Antibody Fv design against a DUF1905 domain-containing protein

The site on this alphaproteobacterial DUF1905 domain-containing protein mixes two kinds of chemistry. Aromatic rings lie on its strands and in a loop, with lysines and arginines around them. A binder has to cover the rings while leaving the charged groups either paired or in water. All structures and outcomes here come from structure prediction, and real binding may differ.

Target sequence: MSYSFTGRLWRWQGEAPASWIFVTLPGDIAFEIKCQVADRRAWGSVAVEARIGATAWHTSLFPEKAAGSYLLPIKASVRKTENLGDGDEATIELTVKG

Starting Fv: VH: QVQLQESGPGLVKPSETLSLTCTVSGGSDDEDHGVLGWIRQPPGKGLEWIGSIYGVPTPYYNPSLKSRVTISVDTSKNQFSLKMNSMTAADTAVYYCARAEQEFDDDDDDDDYEPKAYWGQGTLVTVSS VL: QSALTQPPSVSGAPGQRVAISCTGSSALFRNGEGVHWYQQLPRTAPKLLIYGNDIRASGVPDRFSGSQSGTSASLVITGLQPEDEADYFCQSLDLSEMRLVFGTGTKVTVL

Backbone model:
């Protein structure tokens, strides 16, 4: 199953001094993924292949209770290649395996 | 291969604070930490979830323990920690750290993901006066 | 609060079939991550056997199988072997509370 959406990159602002950047999935896409992959989670995490522009990578979605959604981490190598940073928008394609 | 090792004291006095550290090795450097958890098992009893971190440093806790538990992560050291205040004899248990993740296996003939759960060896913590 | 209930023990002779039930709320089974099963040999950490109700983890013999229906999940061991003597735990995730839920545990004895 494949999904496409535009999301805004945002930086984790918690106590840890981390340069972690995420995109929050739209609620309707998150709900569809939640219903379709119930049997392949790793303590709630969902395996995906993500793509921005020409750059694809393997990663996981993590459940986010406050938004009723998933968070997609955007790793530093992808951000460098696609010239993206905190606050930028990106069109993201997700492929959920299984 | 992901490996986890608990470290910390094996003996804690009543009313004192337990402090444990879990060191994760063999993991990725690509900012994907999986789901991290602390679970305990009193001798001869079942597994009790203490708390988890789901991909970001914000922890979720077992409500029965929440008032006295703190879980934190230090990504620069590939470590996550458990602190538990006001220990009593009822807290005597084997304490495990664990990591669940999706393993992408591109070294084999398959191009598939598999959920994995890795547990440390466990460390016995005895609360004794 | 969410709970997963298992029988305290089951037993069988070598070669026989044993089944372990794991019962919880309908919310946990409909909206959770599915049921995982762990084998815990004496004095060791749990080892994942089954994930997603019925999928064997890599390296697990096909005499282990899982299923789920309604508010119950089951682990079945066919062709019971002496090395299967262990504690078995079911586990799920309550996504509404972000809580890992472990079953009460079942001791399997090989007679």
């Amino acid at each position: 199953m494949s999904y496409s959406f535009t999301g805004r990159l945002w930086r984790w602002q918690g106590e840890a001094p981390a340069s972690w950047i995420f995109v929050t999935l739209p609620g309707d896409i998150a709900f569809e993924i939640k219903c379709q992959v119930a049997d392949r989670r790793a303590w709630g995490s969902v395996a995906v292949e993500a793509r921005i522009g020409a750059t694809a990578w393997h990663t996981s979605l993590f459940p986010e209770k406050a938004a009723g959604s998933y968070l997609l981490p955007i790793k530093a190598s992808v951000r460098k290649t696609e010239n993206l940073g905190d606050g930028d928008e990106a069109t993201i394609e997700l492929t959920v395996k299984g | 291969q992901v490996q986890l090792q608990e470290s910390g004291p094996g003996l804690v006095k009543p009313s004192e604070t337990l402090s444990l550290t879990c060191t994760v090795s063999g993991g990725s450097d690509d900012e994907d930490h999986g789901v991290l958890g602390w679970i305990r098992q009193p001798p001869g009893k079942g597994l009790e979830w203490i708390g988890s971190i789901y991909g970001v440093p914000t922890p979720y806790y077992n409500p029965s323990l929440k008032s006295r538990v703190t879980i934190s992560v230090d990504t620069s050291k590939n470590q996550f920690s458990l602190k538990m205040n006001s220990m009593t004899a009822a807290d005597t248990a084997v304490y495990y750290c664990a990591r669940a993740e999706q393993e992408f296996d591109d070294d084999d003939d398959d191009d598939d993901y598999e959920p994995k759960a890795y547990w440390g060896q466990g460390t016995l913590v005895t609360v004794s006066s | 609060q969410s709970a997963l209930t298992q029988p305290p023990s089951v037993s069988g002779a070598p070669g026989q079939r044993v089944a372990i039930s794991c019962t919880g709320s309908s919310a946990l089974f409909r909206n959770g991550e599915g049921v995982h099963w762990y084998q815990q040999l004496p004095r060791t950490a749990p080892k994942l056997l089954i994930y997603g109700n019925d999928i064997r983890a890599s390296g697990v013999p096909d005499r282990f199988s899982g299923s789920q229906s309604g508010t119950s999940a089951s682990l079945v061991i066919t062709g019971l072997q002496p090395e299967d003597e262990a504690d078995y735990f079911c586990q799920s995730l309550d996504l509404s509370e972000m809580r890992l839920v472990f079953g009460t545990g079942t001791k399997v004895t090989v007679l």

Numbering is sequential along each chain. Binder residues are marked heavy or light, and all others belong to the target. Initially, both chains surround the target's W43, heavy CDR-H2 lies against W12, W20 and F22, and heavy CDR-H3 runs past R40, A47 and H58. Each step is compared with the baseline, the best design so far.

Step 1. Light E33G + light Q91V gives a far poorer predicted binder and is dropped. Light E33 in CDR-L1 rests against R41 and W43 and hydrogen-bonds to the backbone of W43 and G44, while light Q91 in CDR-L3 hydrogen-bonds to W43. Neither replacement keeps these bonds, which suggests that the W43 loop needs polar partners as well as cover.

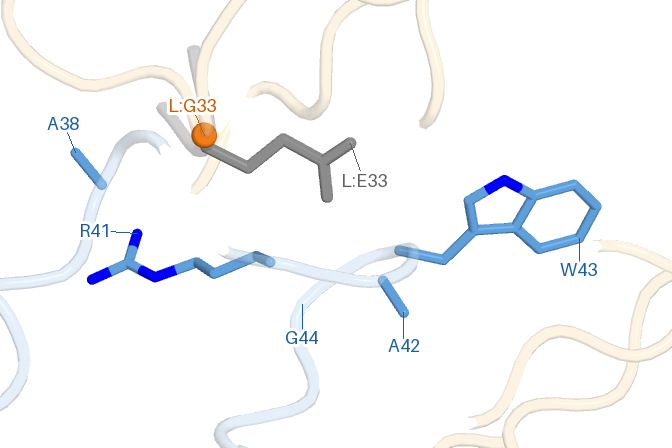
Light E33G near target R41, W43 and G44, with the old side chain in gray, the new one in orange and target residues in blue. Only one of the repeated predictions is pictured each time, with dashes for its possible hydrogen bonds; the description keeps to bonds found in a majority of the models.

Step 2. Heavy G55L + heavy D112N is much inferior by the score, so the baseline stands. Heavy L55 in CDR-H2 reaches W20, F62 and P73, and heavy N112 gains R40 and G98. However, heavy H33 loses W20 and heavy V35 loses F62, so the leucine may be displacing its neighbours.

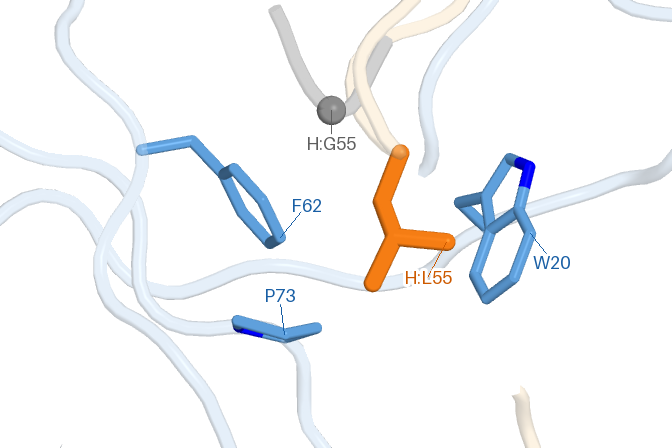
Heavy G55L with target W20, F62 and P73.

Step 3. With heavy P57L + light L95F, predicted binding is essentially unchanged, and neither is kept. Heavy L57 retains W12 and exchanges W20 for F22, F62 and L71, while light F95 moves from K34 to R41 and G44. The larger side chains seem mainly to redistribute contact.

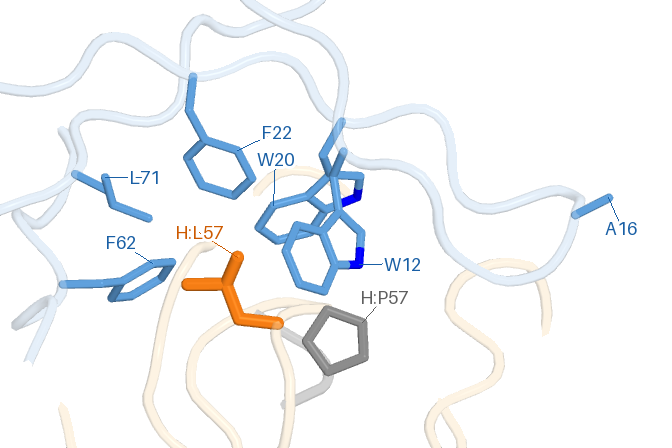
Heavy P57L with target W12, W20, F22, F62 and L71.

Step 4. Heavy D30A + heavy G55N sharply reduces predicted binding and is discarded. Heavy position 30 has no stable contact in either form. Heavy N55 lies against F62, which the glycine only grazes. An amide may suit this aromatic patch poorly, or the loop may need a backbone shape that asparagine does not favor.

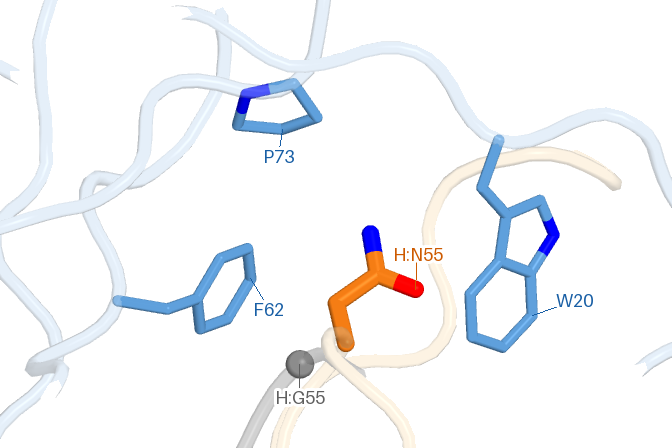
Heavy G55N with target W20, F62 and P73.

Step 5. Heavy Q102N + heavy D111G is superior by the score and becomes the baseline. Heavy Q102 in CDR-H3 bonds to the backbone of R40 and S45. The shorter asparagine gives up R40, keeps the S45 backbone and adds the S45 and S60 side chains, a plausible match of amide to hydroxyls. Heavy position 111 makes only glancing contact either way, and heavy H33 gains F22, F62 and P73.

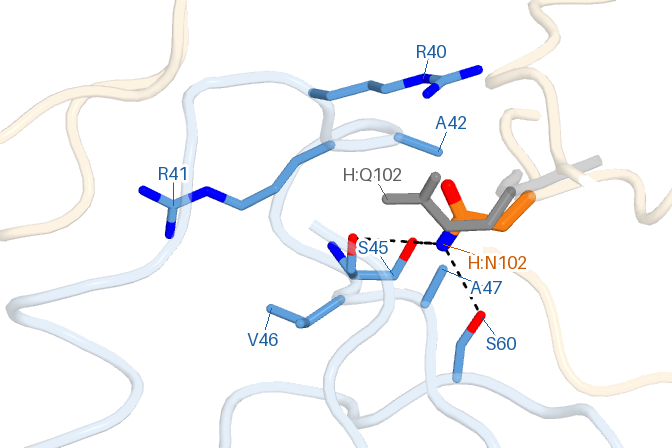
Heavy Q102N with target R40, S45, A47 and S60.

Step 6. Light G32R + light L100F is a poorer predicted binder and is not retained. Light R32 reaches C35, and light F100 touches W43 as the leucine does. The salt bridge from heavy D112 to R40 disappears. Added positive charge near a basic loop, or crowding at W43, could be responsible.

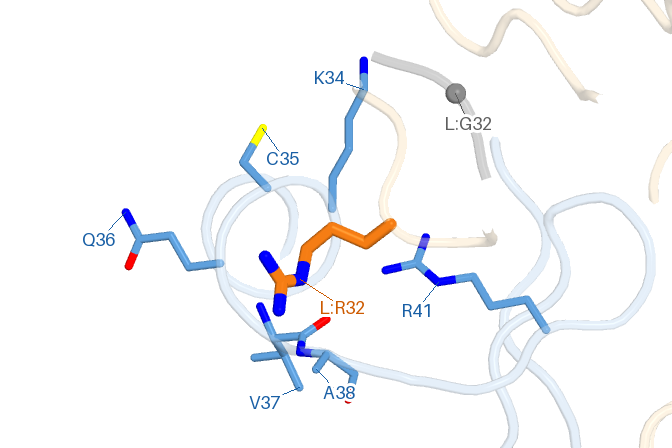
Light G32R near target K34, C35 and R41, with the old binder laid onto the new pose.

Step 7. Predicted binding falls steeply with heavy G37Y + heavy E114G, leaving the baseline in place. Heavy Y37 adds a ring against W43, but heavy A98 loses that tryptophan and heavy A100 loses A42. Heavy position 114 makes no lasting contact before or after. The tyrosine probably intrudes on space that W43 needs.

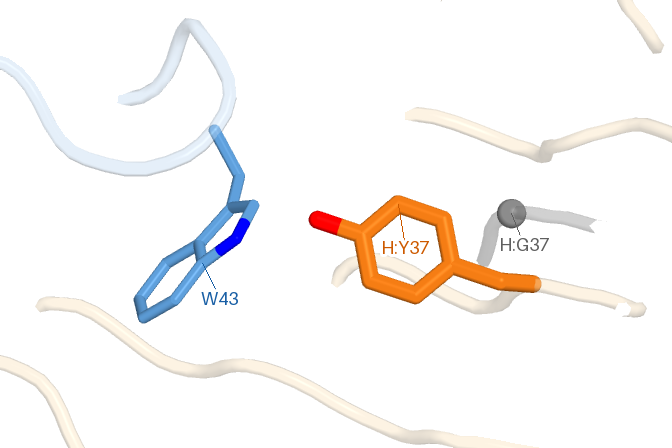
Heavy G37Y with target W43.

Step 8. Heavy P115I + light Y51F is about level by the score and is set aside. Heavy I115 covers R40, R41 and A42 just as proline does, and light framework F51 keeps the contact with R40. Neither the proline ring nor the tyrosine hydroxyl appears essential.

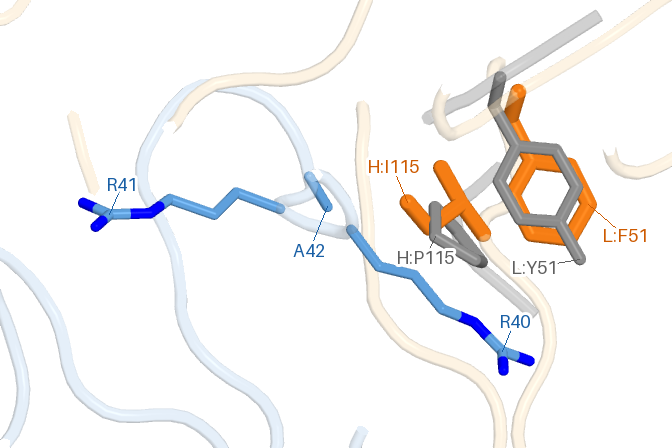
Heavy P115I and light Y51F with target R40, R41 and A42.

Step 9. Heavy G55P + heavy P115V improves predicted binding, and both carry forward. Heavy P55 sits against F22 and F62, while heavy V115 preserves the contacts with R40, R41 and A42. Nearby, heavy V56 gains W10 and heavy T58 bonds to E64. A compact, rigid proline may shape CDR-H2 for the aromatic patch in a way that leucine and asparagine do not, though its effect is not isolated.

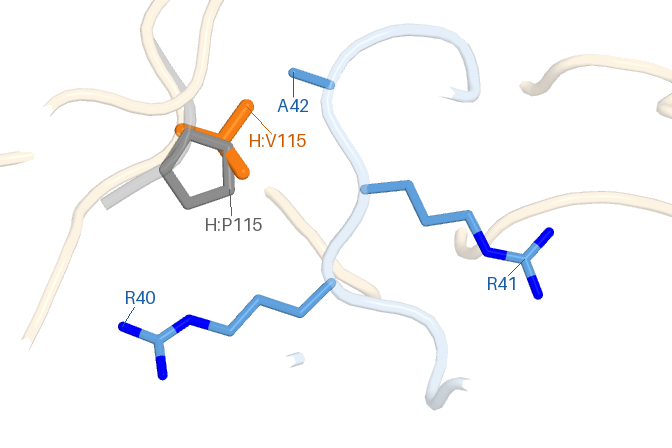
Heavy P115V with target R40, R41 and A42.

Step 10. Heavy E31Y + heavy V115G is inferior by the score and is dropped. Heavy Y31 in CDR-H1 leaves K75 for W20, removing an acid from beside a lysine. Heavy G115 only brushes R41, giving up the cover that proline, isoleucine and valine all provide. Heavy N102 also loses its bond to the S45 backbone.

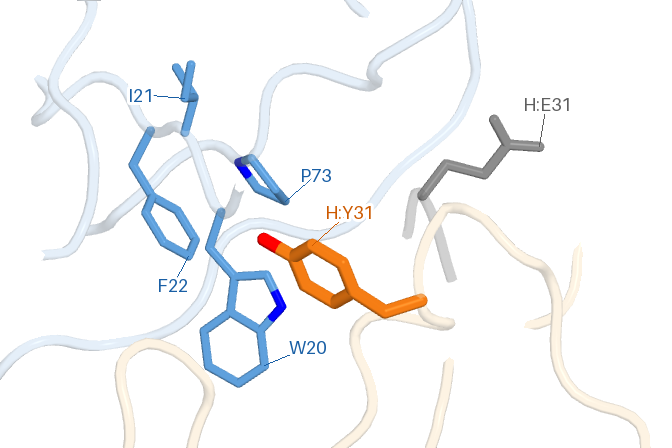
Heavy E31Y near target W20, F22 and P73, with the old binder laid onto the new pose.

Step 11. Heavy V35W + heavy N102G makes a much poorer predicted binder, and the baseline holds. Heavy W35 keeps W43 but loses F62, whereas valine touches both. Heavy G102 cannot supply the side-chain bonds to S45 and S60. Either excess bulk or the missing amide could explain the decline.

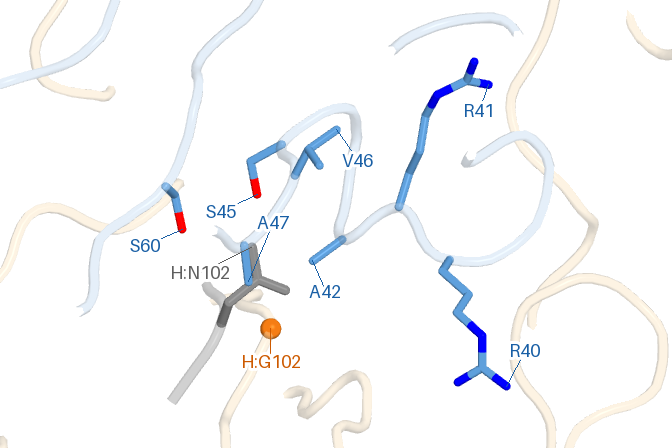
Heavy N102G with target S45, A47 and S60.

Step 12. Heavy G34A + light S96N is a better predicted binder and takes over as the baseline. Light S96 in CDR-L3 scarcely reaches K65, whereas asparagine hydrogen-bonds to K34. Heavy A34, like glycine, only skims F62, but it may steady CDR-H1: heavy D30 gains a backbone bond to W20, and heavy E31 forms a salt bridge with R79. The gain comes despite heavy D112 losing its salt bridge with R40.

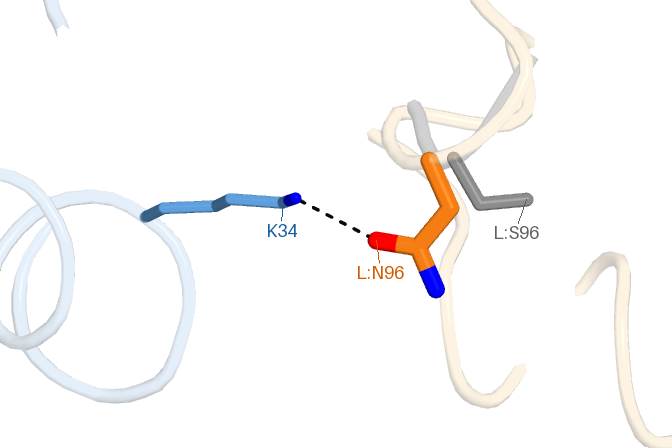
Light S96N with target K34.

Step 13. Heavy E31I + light L100Y reduces predicted binding and is discarded. Isoleucine forfeits the glutamate's contact with K75, its bond to the A76 backbone and its salt bridge with R79. Light Y100 still touches W43, with no new partner. The lost acid is a likely cause, although both aromatic replacements at light position 100 also occur in poorer designs.

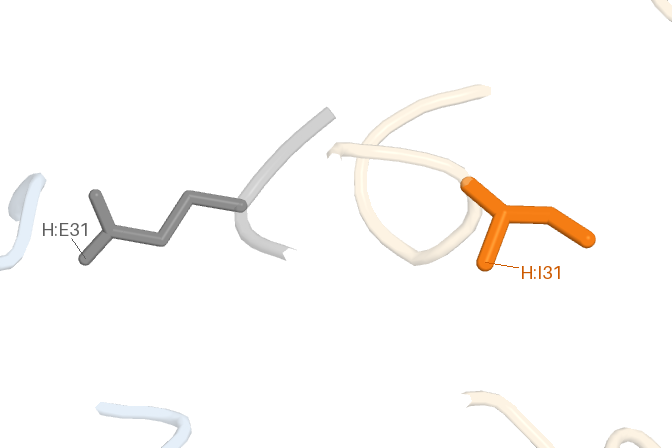
Heavy E31I, with the old binder laid onto the new pose and no target residue close enough to draw.

Step 14. By the score, heavy Y54D + heavy F104I is far inferior, and neither is kept. Heavy D54 touches F62 but loses the tyrosine's bond to the W43 backbone and its contact with P63. Heavy I104 retains H58 but not A47 or T59. Both rings seem to offer useful reach, and a carboxylate beside F62 is probably costly.

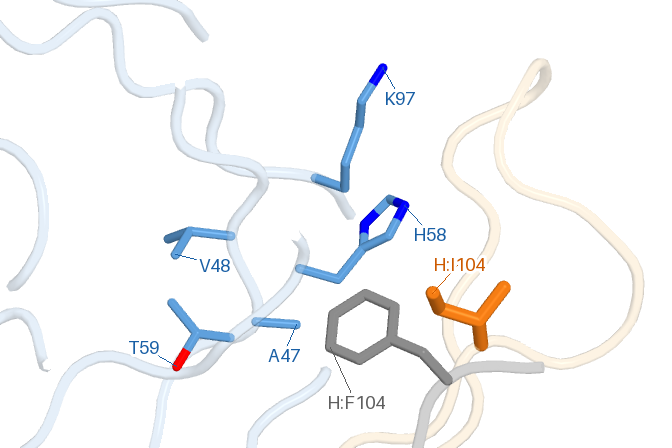
Heavy F104I with target A47, H58 and T59.

Step 15. Predicted binding is reduced with heavy D30E + heavy P55L, so the baseline stays. Heavy E30 loses the backbone bond to W20. Heavy L55 trades F22 and F62 for W20, and heavy V56 loses W10 and W12. As in step 2, leucine appears to unsettle the neighbouring contacts.

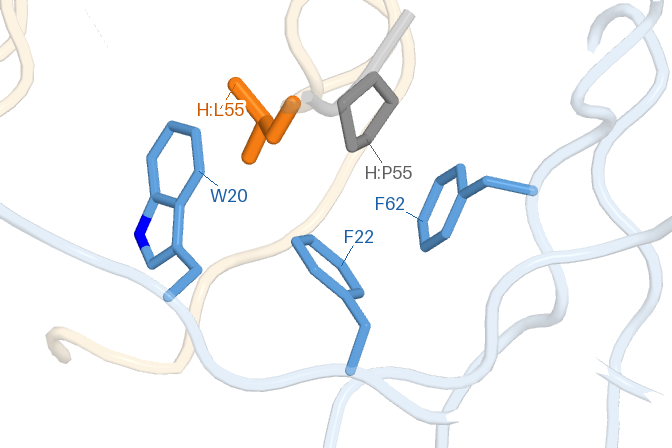
Heavy P55L with target W20, F22 and F62.

Step 16. Heavy A98D + heavy E101Q yields a poorer predicted binder and is not adopted. Heavy A98, at the base of CDR-H3, lies against W43, which aspartate hardly touches. Heavy position 101 remains marginal to A42. A charge in the largely nonpolar space around W43 is the more likely liability.

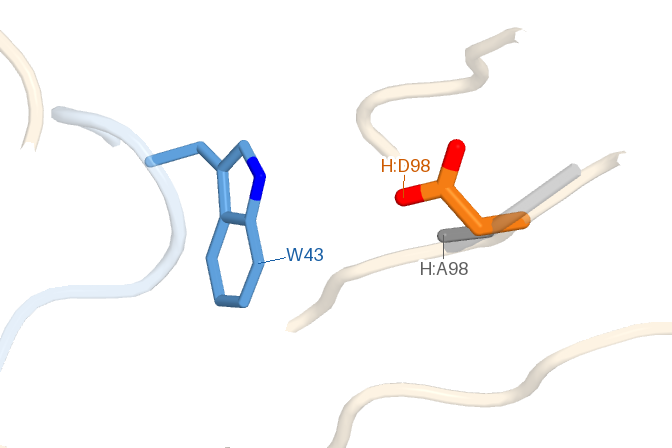
Heavy A98D with target W43.

Step 17. Heavy Y60W + heavy Y113L is inferior by the score and is dropped. Heavy W60 stays against K65 but loses the tyrosine's bond to that residue's backbone. Heavy L113 keeps R40 and A47 but no longer reaches K97 or G98. The first tyrosine seems useful for its hydroxyl, the second for its span.

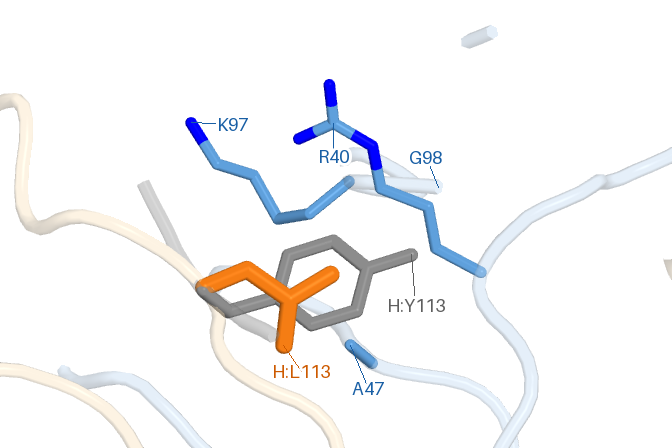
Heavy Y113L with target R40, A47, K97 and G98.

The best design is that of step 12, which carries heavy G34A + G55P + Q102N + D111G + P115V and light S96N. It is a far better predicted binder than the start, and its interface is modelled with confidence.

Final Fv: VH: QVQLQESGPGLVKPSETLSLTCTVSGGSDDEDHAVLGWIRQPPGKGLEWIGSIYPVPTPYYNPSLKSRVTISVDTSKNQFSLKMNSMTAADTAVYYCARAENEFDDDDDDGDYEVKAYWGQGTLVTVSS VL: QSALTQPPSVSGAPGQRVAISCTGSSALFRNGEGVHWYQQLPRTAPKLLIYGNDIRASGVPDRFSGSQSGTSASLVITGLQPEDEADYFCQSLDLNEMRLVFGTGTKVTVL

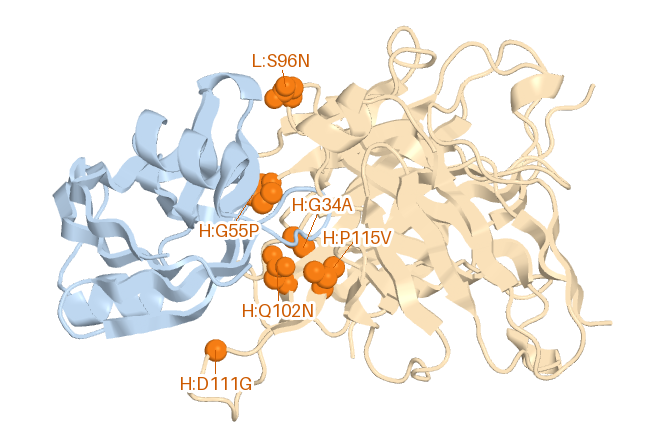
The whole final complex, with the target in pale blue, the binder in pale orange and side chains that differ from the start as orange spheres.

Because replacements come in pairs, preferences at single positions remain inferences. Around the target's W43, the predictions favor modest nonpolar side chains at heavy V35, heavy A98 and light L100, no added bulk at heavy G37, and hydrogen bonds from light E33, light Q91 and heavy Y54. On the aromatic patch of W10, W12, F22 and F62, they favor compact heavy P55 and heavy V56.

At the polar edges, they favor a short amide at heavy N102 for S45 and S60, an acid at heavy E31 for K75 and R79, and light N96 for K34. Heavy Y60, F104 and Y113 are best left as they are, and heavy position 115 suits a nonpolar side chain near A42. The changes to avoid are extra rings or charge around W43, leucine or asparagine at heavy position 55, and removal of the side chains that hydrogen-bond to the W43 loop.